Student: The target is D-tyrosyl-tRNA(Tyr) deacylase from unclassified Flavobacteriales, possibly just one domain of it.

Target sequence: MKTVIQRVLNSSVSIDTKNQRSIGYGLVLFVGFCKDDFEDDLNWTINKILKMRIFYSNDPSKPLCITETKAEILVISQFTLLASLKKGKKPSWHKAANTEAAKILYNKFINKLSSDYDEKKIQRGYFGEKMNVHLNNDGPFTILLDSKVKS

Starting minibinder: GDDDRIVRVTVRVTFNSGDEMRVEVNENMRVPAGDADRRIAEATAYLLEAALRLAADQSVTIEVEVRVS

A model of the two together, with the target as the first chain:
Amino acid sequence: MKTVIQRVLNSSVSIDTKNQRSIGYGLVLFVGFCKDDFEDDLNWTINKILKMRIFYSNDPSKPLCITETKAEILVISQFTLLASLKKGKKPSWHKAANTEAAKILYNKFINKLSSDYDEKKIQRGYFGEKMNVHLNNDGPFTILLDSKVKS
Amino acid sequence: GDDDRIVRVTVRVTFNSGDEMRVEVNENMRVPAGDADRRIAEATAYLLEAALRLAADQSVTIEVEVRVS
């Protein structure tokens, strides 16, 4: 699976004017699932997210991991993270899980993340919908994780 | 300071196929007027890096907006 991680002061996701979810200070995760993703890919990614020392308190010399904070997480599904142009003029997603498999993996990922962190601090996107995502960046900070390369 | 500018840099990514998602990433900063151009360029560069990571190998439309007040 591939994950783009963005630290934010706040973020929101919407599909229309009535349906919106938001977080305060924390992380936005853009997640893409491969056909061959298993529980070990999810567990590795979640463990990396929870153990990274990427937050600062009143002491800027002492970075914190997310479990030492009140930070929130917004999880957005993005299968196009697996896009490839190597063999044509059109994007191809041949490594991406199909919609049904990706939804199962997405739900499993969020359930495991909620168990290992805090369900009350986790929001999810609108899987398969045309989403508008807004990030108030707390940067410079962007991380790419790839569970198949373990980097 | 009296000569500070309030700057918002916004990068918008529209996915031309696939996800049909729109992503807006902004940076808000208070900068001395003498540093504004340099600080805007730096913020734009790392917001574009974030946008390119989201794009992967996919065709996207990227819009950059800067507001100064």

Tutor: Every structure and binding outcome here comes from computer modelling, not from measurement.

Student: The first step changes the binder's F to I at position 15, in strand 1, and M to I at position 21, in strand 2. F15 touches the target's Q78, while M21 lies among its F30, I76, Q78, M131 and V133. What happens?

Tutor: The pair is predicted to be harmful, and the variant has no reliable placement on the target. Isoleucine branches next to the backbone and may not fit where flexible methionine does, though either mutation could be responsible.

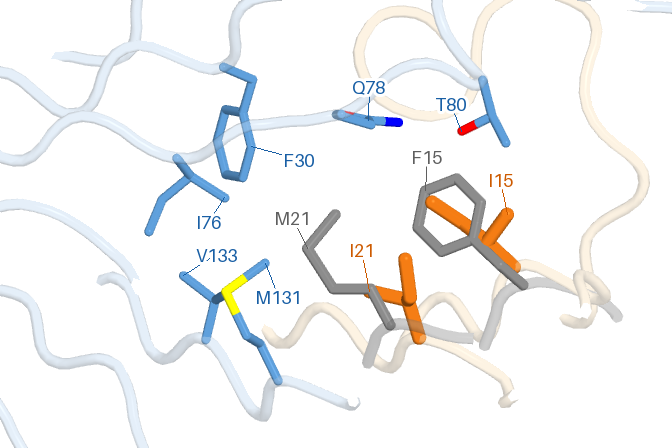
M to I at 21 and F to I at 15, overlaid on the earlier pose near F30, Q78 and M131, with old side chains gray, new ones orange and target residues blue. The close-ups each come from a single predicted structure, whose polar contacts are dashed; a bond that most other predictions lack is treated as absent in the text.

Student: Next come E to Q at position 20, a loop residue salt-bridged to target K130, and A to P at position 55, a helix residue without a lasting target contact.

Tutor: This is expected to be a weaker binder, with an uncertain pose. Glutamine gives up the charge, and proline may distort the helix, but their effects cannot be separated.

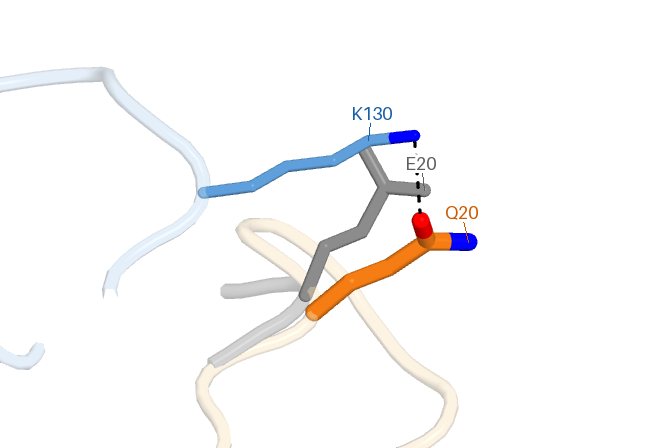
E to Q at 20, beside target K130.

Student: What about E to N at position 27 and N to S at position 28? These strand 2 residues hydrogen-bond to the target's N137 and N136, respectively.

Tutor: Together they are predicted to be harmful. No dependable pose emerges; perhaps the shorter side chains cannot reach their partners.

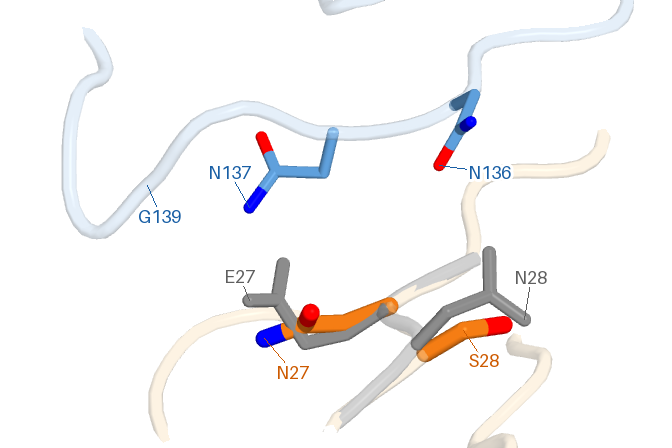
E to N at 27 and N to S at 28, overlaid on the earlier pose near N136 and N137.

Student: Now D to P at position 19 and E to K at position 24. Loop residue D19 touches target Q78 and hydrogen-bonds to F79 and T80. E24 pairs its backbone with target V133 and L135 and leans on H134.

Tutor: The step is predicted to be harmless, without displacing the incumbent, still the starting design. P19 loses the loop contacts and binder L54 loses a hydrogen bond to target Q78, while binder R53 gains target L144. K24 keeps everything, plausibly because backbone pairing is indifferent to side-chain charge.

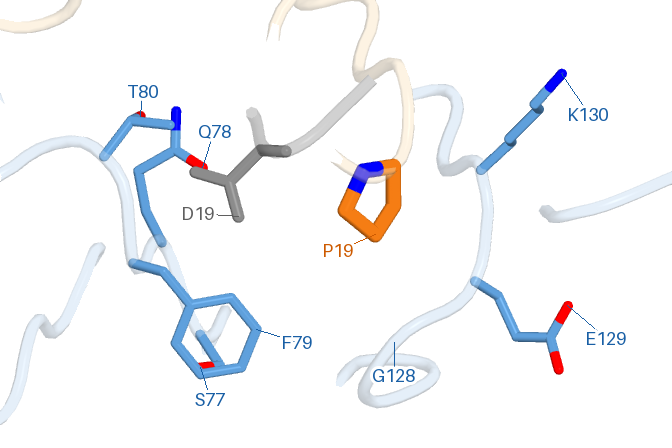
D to P at 19, near target Q78, F79 and T80.

Student: Suppose we take F to M at position 15, against target Q78, and L to V at position 54. Helical L54 touches target V4 and F30, and its backbone hydrogen-bonds to Q78.

Tutor: Predicted binding is about unchanged, so the incumbent stays. M15 still meets Q78, and V54 loses only V4. That contact appears dispensable.

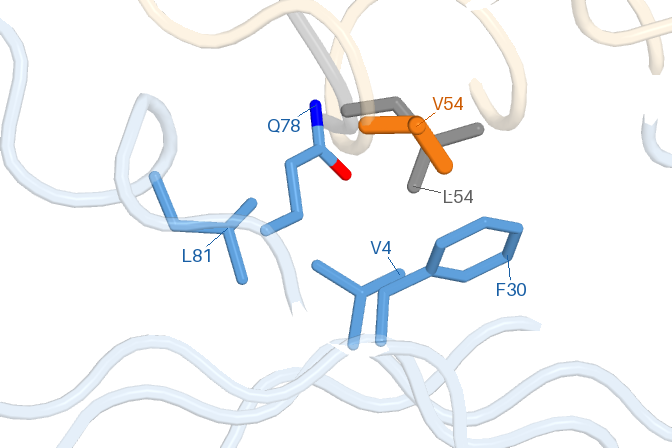
L to V at 54, near target V4, F30 and Q78.

Student: And L to F at position 47 with L to I at position 54? In the helix, L47 rests against target N137, and L54 against V4 and F30.

Tutor: A weaker binder is expected, with no trustworthy pose. Since position 54 has accepted branched valine, the bulky ring at 47 is the likelier suspect, though that is unproven.

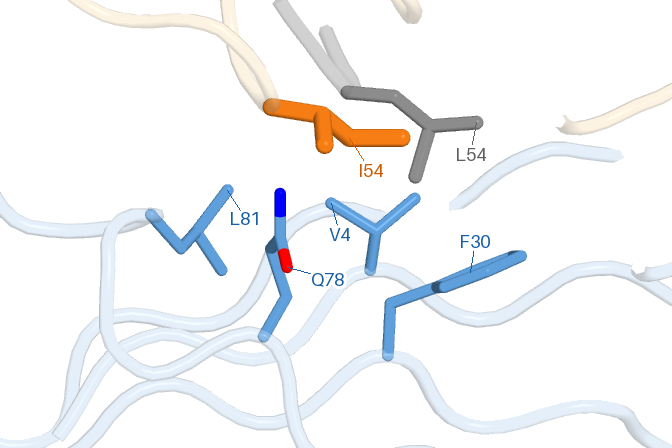
L to I at 54, near target V4, F30 and Q78.

Student: Then E to R at position 24, which pairs with target V133 and L135, and R to K at position 53. Helical R53 touches target T142 and hydrogen-bonds to its backbone.

Tutor: These are predicted to be harmless, and neither is kept. R24 preserves the pairing, while K53 only grazes target L81 and T142. Binder D19 and D57 also shed contacts. The arginine's hydrogen bond seems unnecessary.

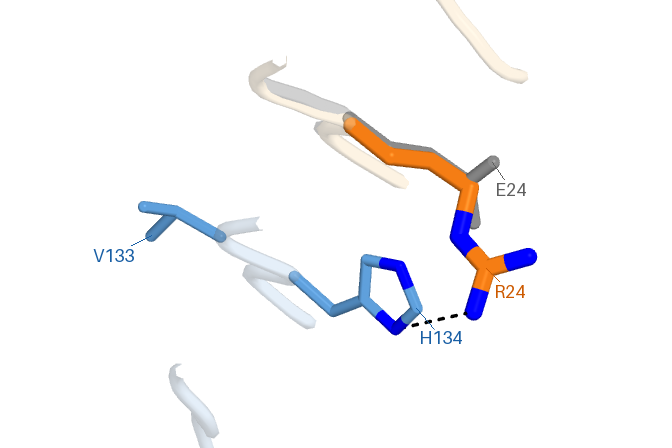
E to R at 24, beside target V133 and H134.

Student: How about F to G at position 15, by target Q78, and V to W at position 25, a strand residue against target L135 and N137?

Tutor: The prediction is that they are harmful, and the pose is unresolved. Glycine may destabilize strand 1, or tryptophan may crowd the paired strands.

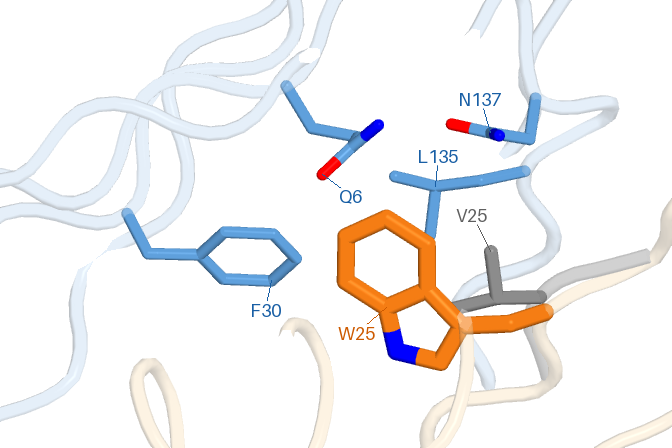
V to W at 25, overlaid on the earlier pose near F30, L135 and N137.

Student: Next, in the helix, R to M at position 53, which contacts target T142, and A to P at position 55, which has no regular partner.

Tutor: The variant is expected to bind more weakly and cannot be placed reliably. Both variants carrying P55 fare poorly, consistent with proline disrupting helical hydrogen bonds, but M53 may contribute.

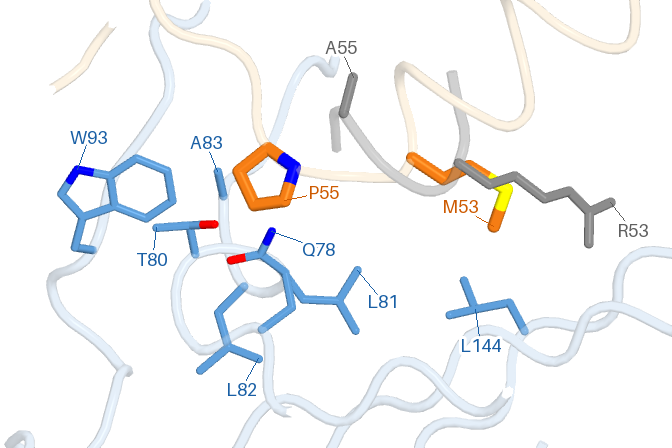
R to M at 53 and A to P at 55, near target Q78, L81 and L144.

Student: What of F to V at position 15, against target Q78, and Q to N at position 58, a loop residue hydrogen-bonded to target T80?

Tutor: This step is predicted to be harmful, leaving the pose in doubt. Asparagine may fall short of T80. Position 15 may also need length, since only methionine has been tolerated as a replacement.

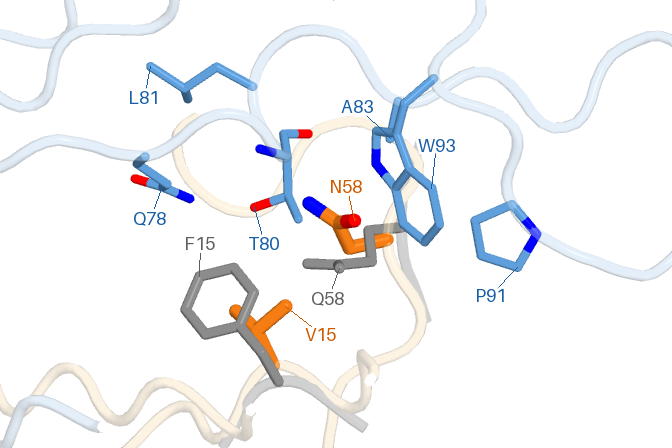
Q to N at 58 and F to V at 15, overlaid on the earlier pose near Q78 and T80.

Student: Now M to V at position 21, in the target's patch around F30 and M131, and R to W at position 53, beside target T142.

Tutor: Expect a weaker binder, for which the model finds no convincing arrangement. Valine could leave the patch underfilled, and tryptophan could obstruct the helix.

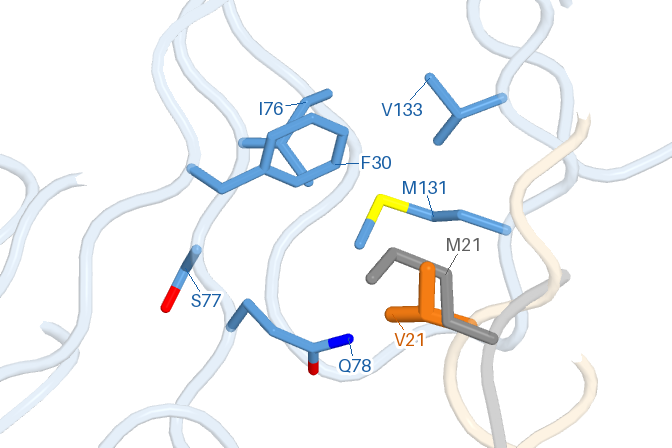
M to V at 21, near target F30, I76 and M131.

Student: And E to V at position 20, the partner of target K130, with M to L at position 21, in that same patch?

Tutor: They are predicted to be very harmful, with no settled pose. Each branched replacement for M21 accompanies a setback, suggesting that its slender shape matters, although none is tested alone.

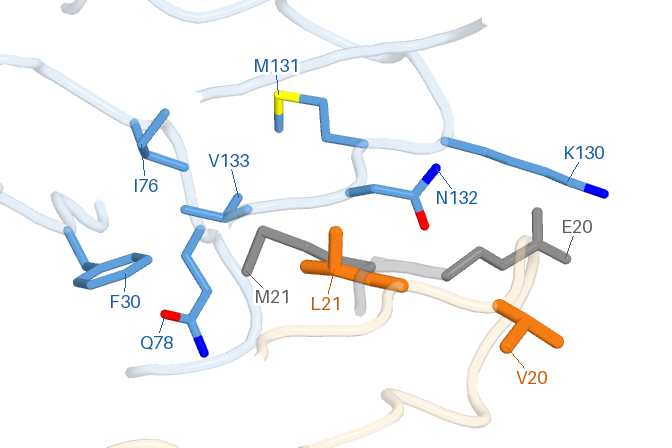
M to L at 21 and E to V at 20, overlaid on the earlier pose near F30, K130 and M131.

Student: Next are D to E at position 19, which meets target Q78, F79 and T80, and E to L at position 20, salt-bridged to target K130.

Tutor: This is expected to be a much stronger binder, and it becomes the incumbent. E19 keeps the aspartate's contacts, and L20 lies against target E129 and K130, while binder M21 loses V133. The salt bridge is evidently not required. Leucine may cover the nonpolar stems of those charged residues, but the credit belongs to the pair.

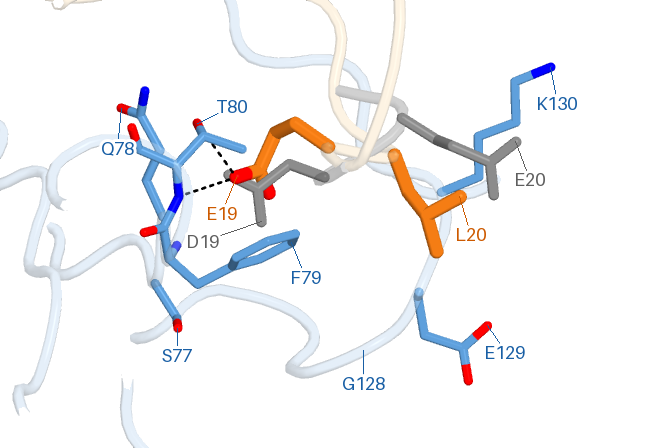
D to E at 19 and E to L at 20, near target T80, E129 and K130.

Student: On that design, we have N to V at position 26, whose backbone pairs with target L135 and N137, and R to A at position 53, touching target T142.

Tutor: The step is predicted to be helpful, and both mutations carry forward. V26 keeps the pairing and adds contact with target H134, while A53 meets V4 and L144. Binder M21 and V23 gain target V133, and L20 gains F79 as E19 loses F79 and Q78. Valine suits strands, and small alanine may let the helix sit closer.

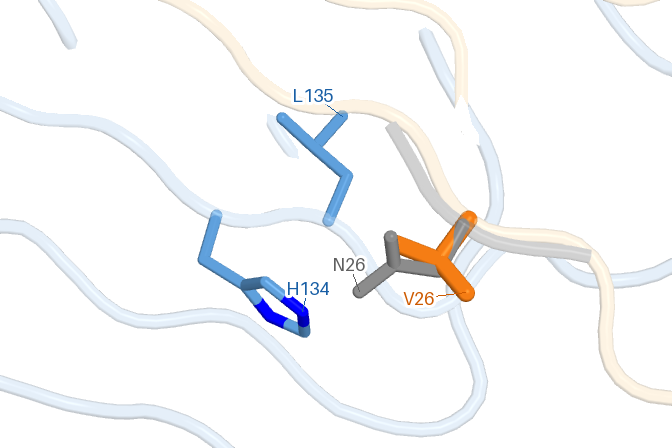
N to V at 26, beside target H134 and L135.

Student: What about the loop after the helix, with D to T at position 57 and Q to K at position 58? D57 touches target L85, and Q58 hydrogen-bonds to target T80.

Tutor: A much weaker binder is expected. T57 shifts to target A83, and K58 no longer holds T80. Binder A56 loses L81, and L20 trades F79 for backbone pairing with M131. The loop probably sits less well without its original polar groups.

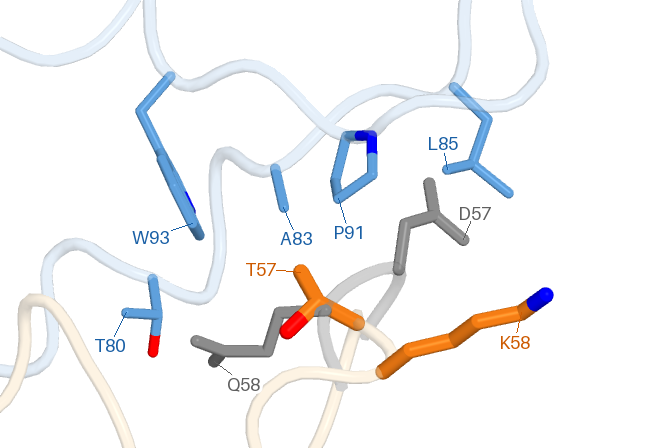
D to T at 57 and Q to K at 58, near target T80, A83 and L85.

Student: Then V to L at position 23, a strand residue on target F30 and V133, and A to M at position 53, facing target V4 and L144.

Tutor: The combination is predicted to be very harmful. L23 keeps its partners, and M53 swaps L144 for T142. Although binder E19 gains contacts, L20 loses target F79, M21 loses M131 and V25 loses N137. The added bulk may wedge the surfaces apart.

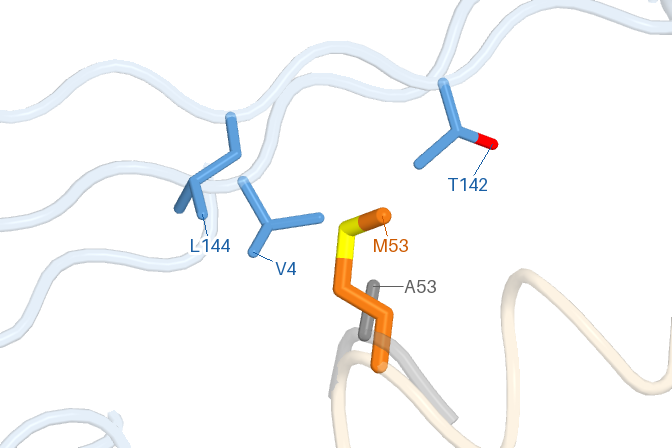
A to M at 53, near target V4, T142 and L144.

Student: How do G to Q at position 18 and R to F at position 22 fare? Loop residue G18 just brushes target K130, and R22 pairs its backbone with target M131 and V133.

Tutor: The model predicts they are harmful. Q18 reaches target T80, and F22 touches N132 and H134 but loses the M131 pairing. Binder E19 now bonds to M131 and S77, while M21 loses Q78 and V133. That rearrangement seems to cost more than it adds.

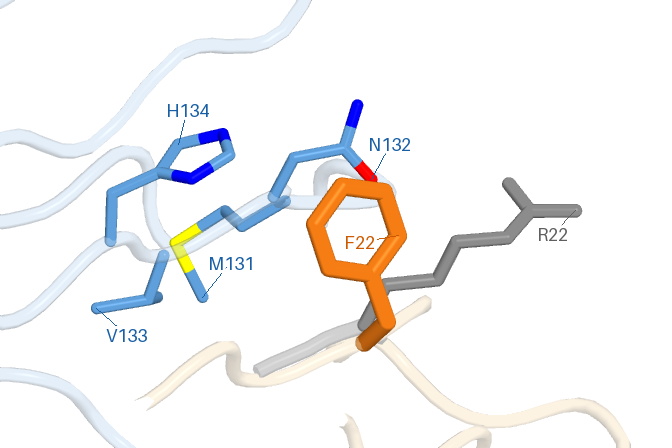
R to F at 22, near target M131, N132 and H134.

Student: Now L to I at position 54, against target V4 and F30, and A to G at position 56, a loop residue touching target L81.

Tutor: This pair is predicted to be helpful, giving a new incumbent. I54 keeps F30, drops V4 and makes a backbone hydrogen bond to Q78. G56 leaves L81, binder D57 loses L85, and Q58 loses its hydrogen bond to T80. Those contacts hardly explain the gain, though glycine may relax the helix exit. The earlier setback with I54 now points more toward F47.

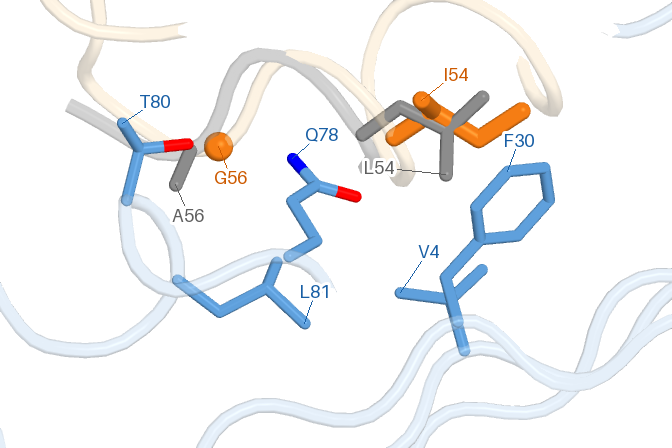
L to I at 54 and A to G at 56, near target F30, Q78 and L81.

Student: And R to L at position 22, paired with target M131 and V133, alongside Q to E at position 58, resting on target T80?

Tutor: That is expected to be a weaker binder, so the incumbent stays. Both residues keep their contacts. Binder V25 moves from target N137 to L135, G18 bonds to K130, and D57 touches A83. These shifts offer no clear explanation.

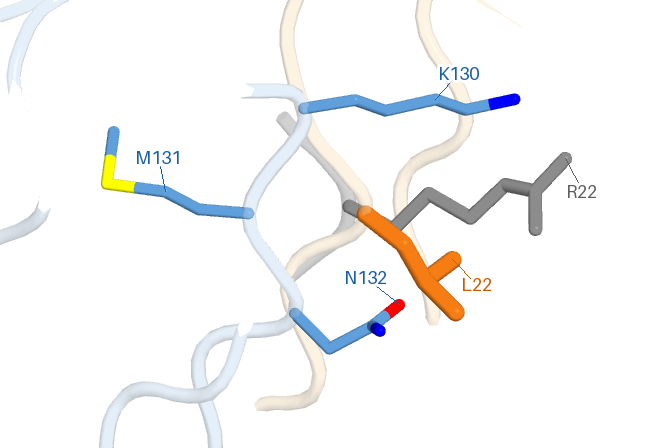
R to L at 22, near target K130, M131 and N132.

Student: Which design is best overall?

Tutor: The one combining E19, L20, V26, A53, I54 and G56. It has a confidently modelled interface and is expected to be a much stronger binder than the start.

Final sequence: GDDDRIVRVTVRVTFNSGELMRVEVVENMRVPAGDADRRIAEATAYLLEAALAIAGDQSVTIEVEVRVS

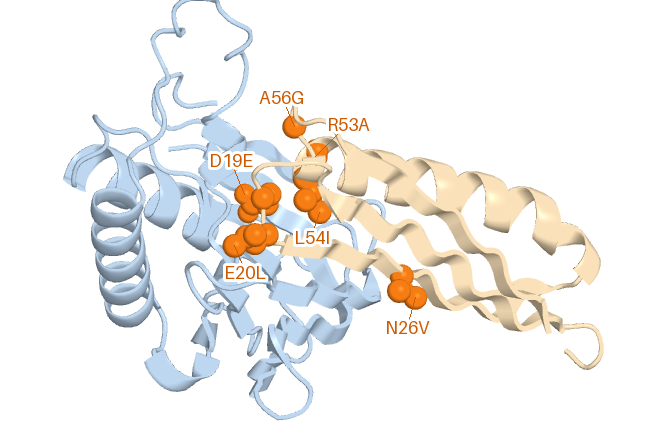
The final complex, with the target pale blue, the binder pale orange and the changed side chains as orange spheres.

Student: So what does this target want from a binder?

Tutor: The predictions favor a strand whose backbone, at binder positions 22, 24 and 26, pairs with the target from M131 to N137. Position 24 accepts either charge. Flexible M21 suits target Q78, M131 and V133, compact valines suit 23, 25 and 26, and E27 supplies a hydrogen bond to N137. In the preceding loop, they favor E19 with nonpolar L20, against target T80 and K130.

On the helix, they favor keeping Y46 by target G139 and P140 and L47 by N137, with small A53 facing L144 and aliphatic I54 on F30. Beyond it come G56 and polar D57 and Q58, the latter two meeting target S84 and T80.

They disfavor branching at 21, extra bulk at 23, 25 or 47, methionine or tryptophan at 53, proline at 55, hydrophobic replacements for R22, shortening 27 and 28, and replacing Q58. Because every step pairs mutations, each single-position preference remains an inference.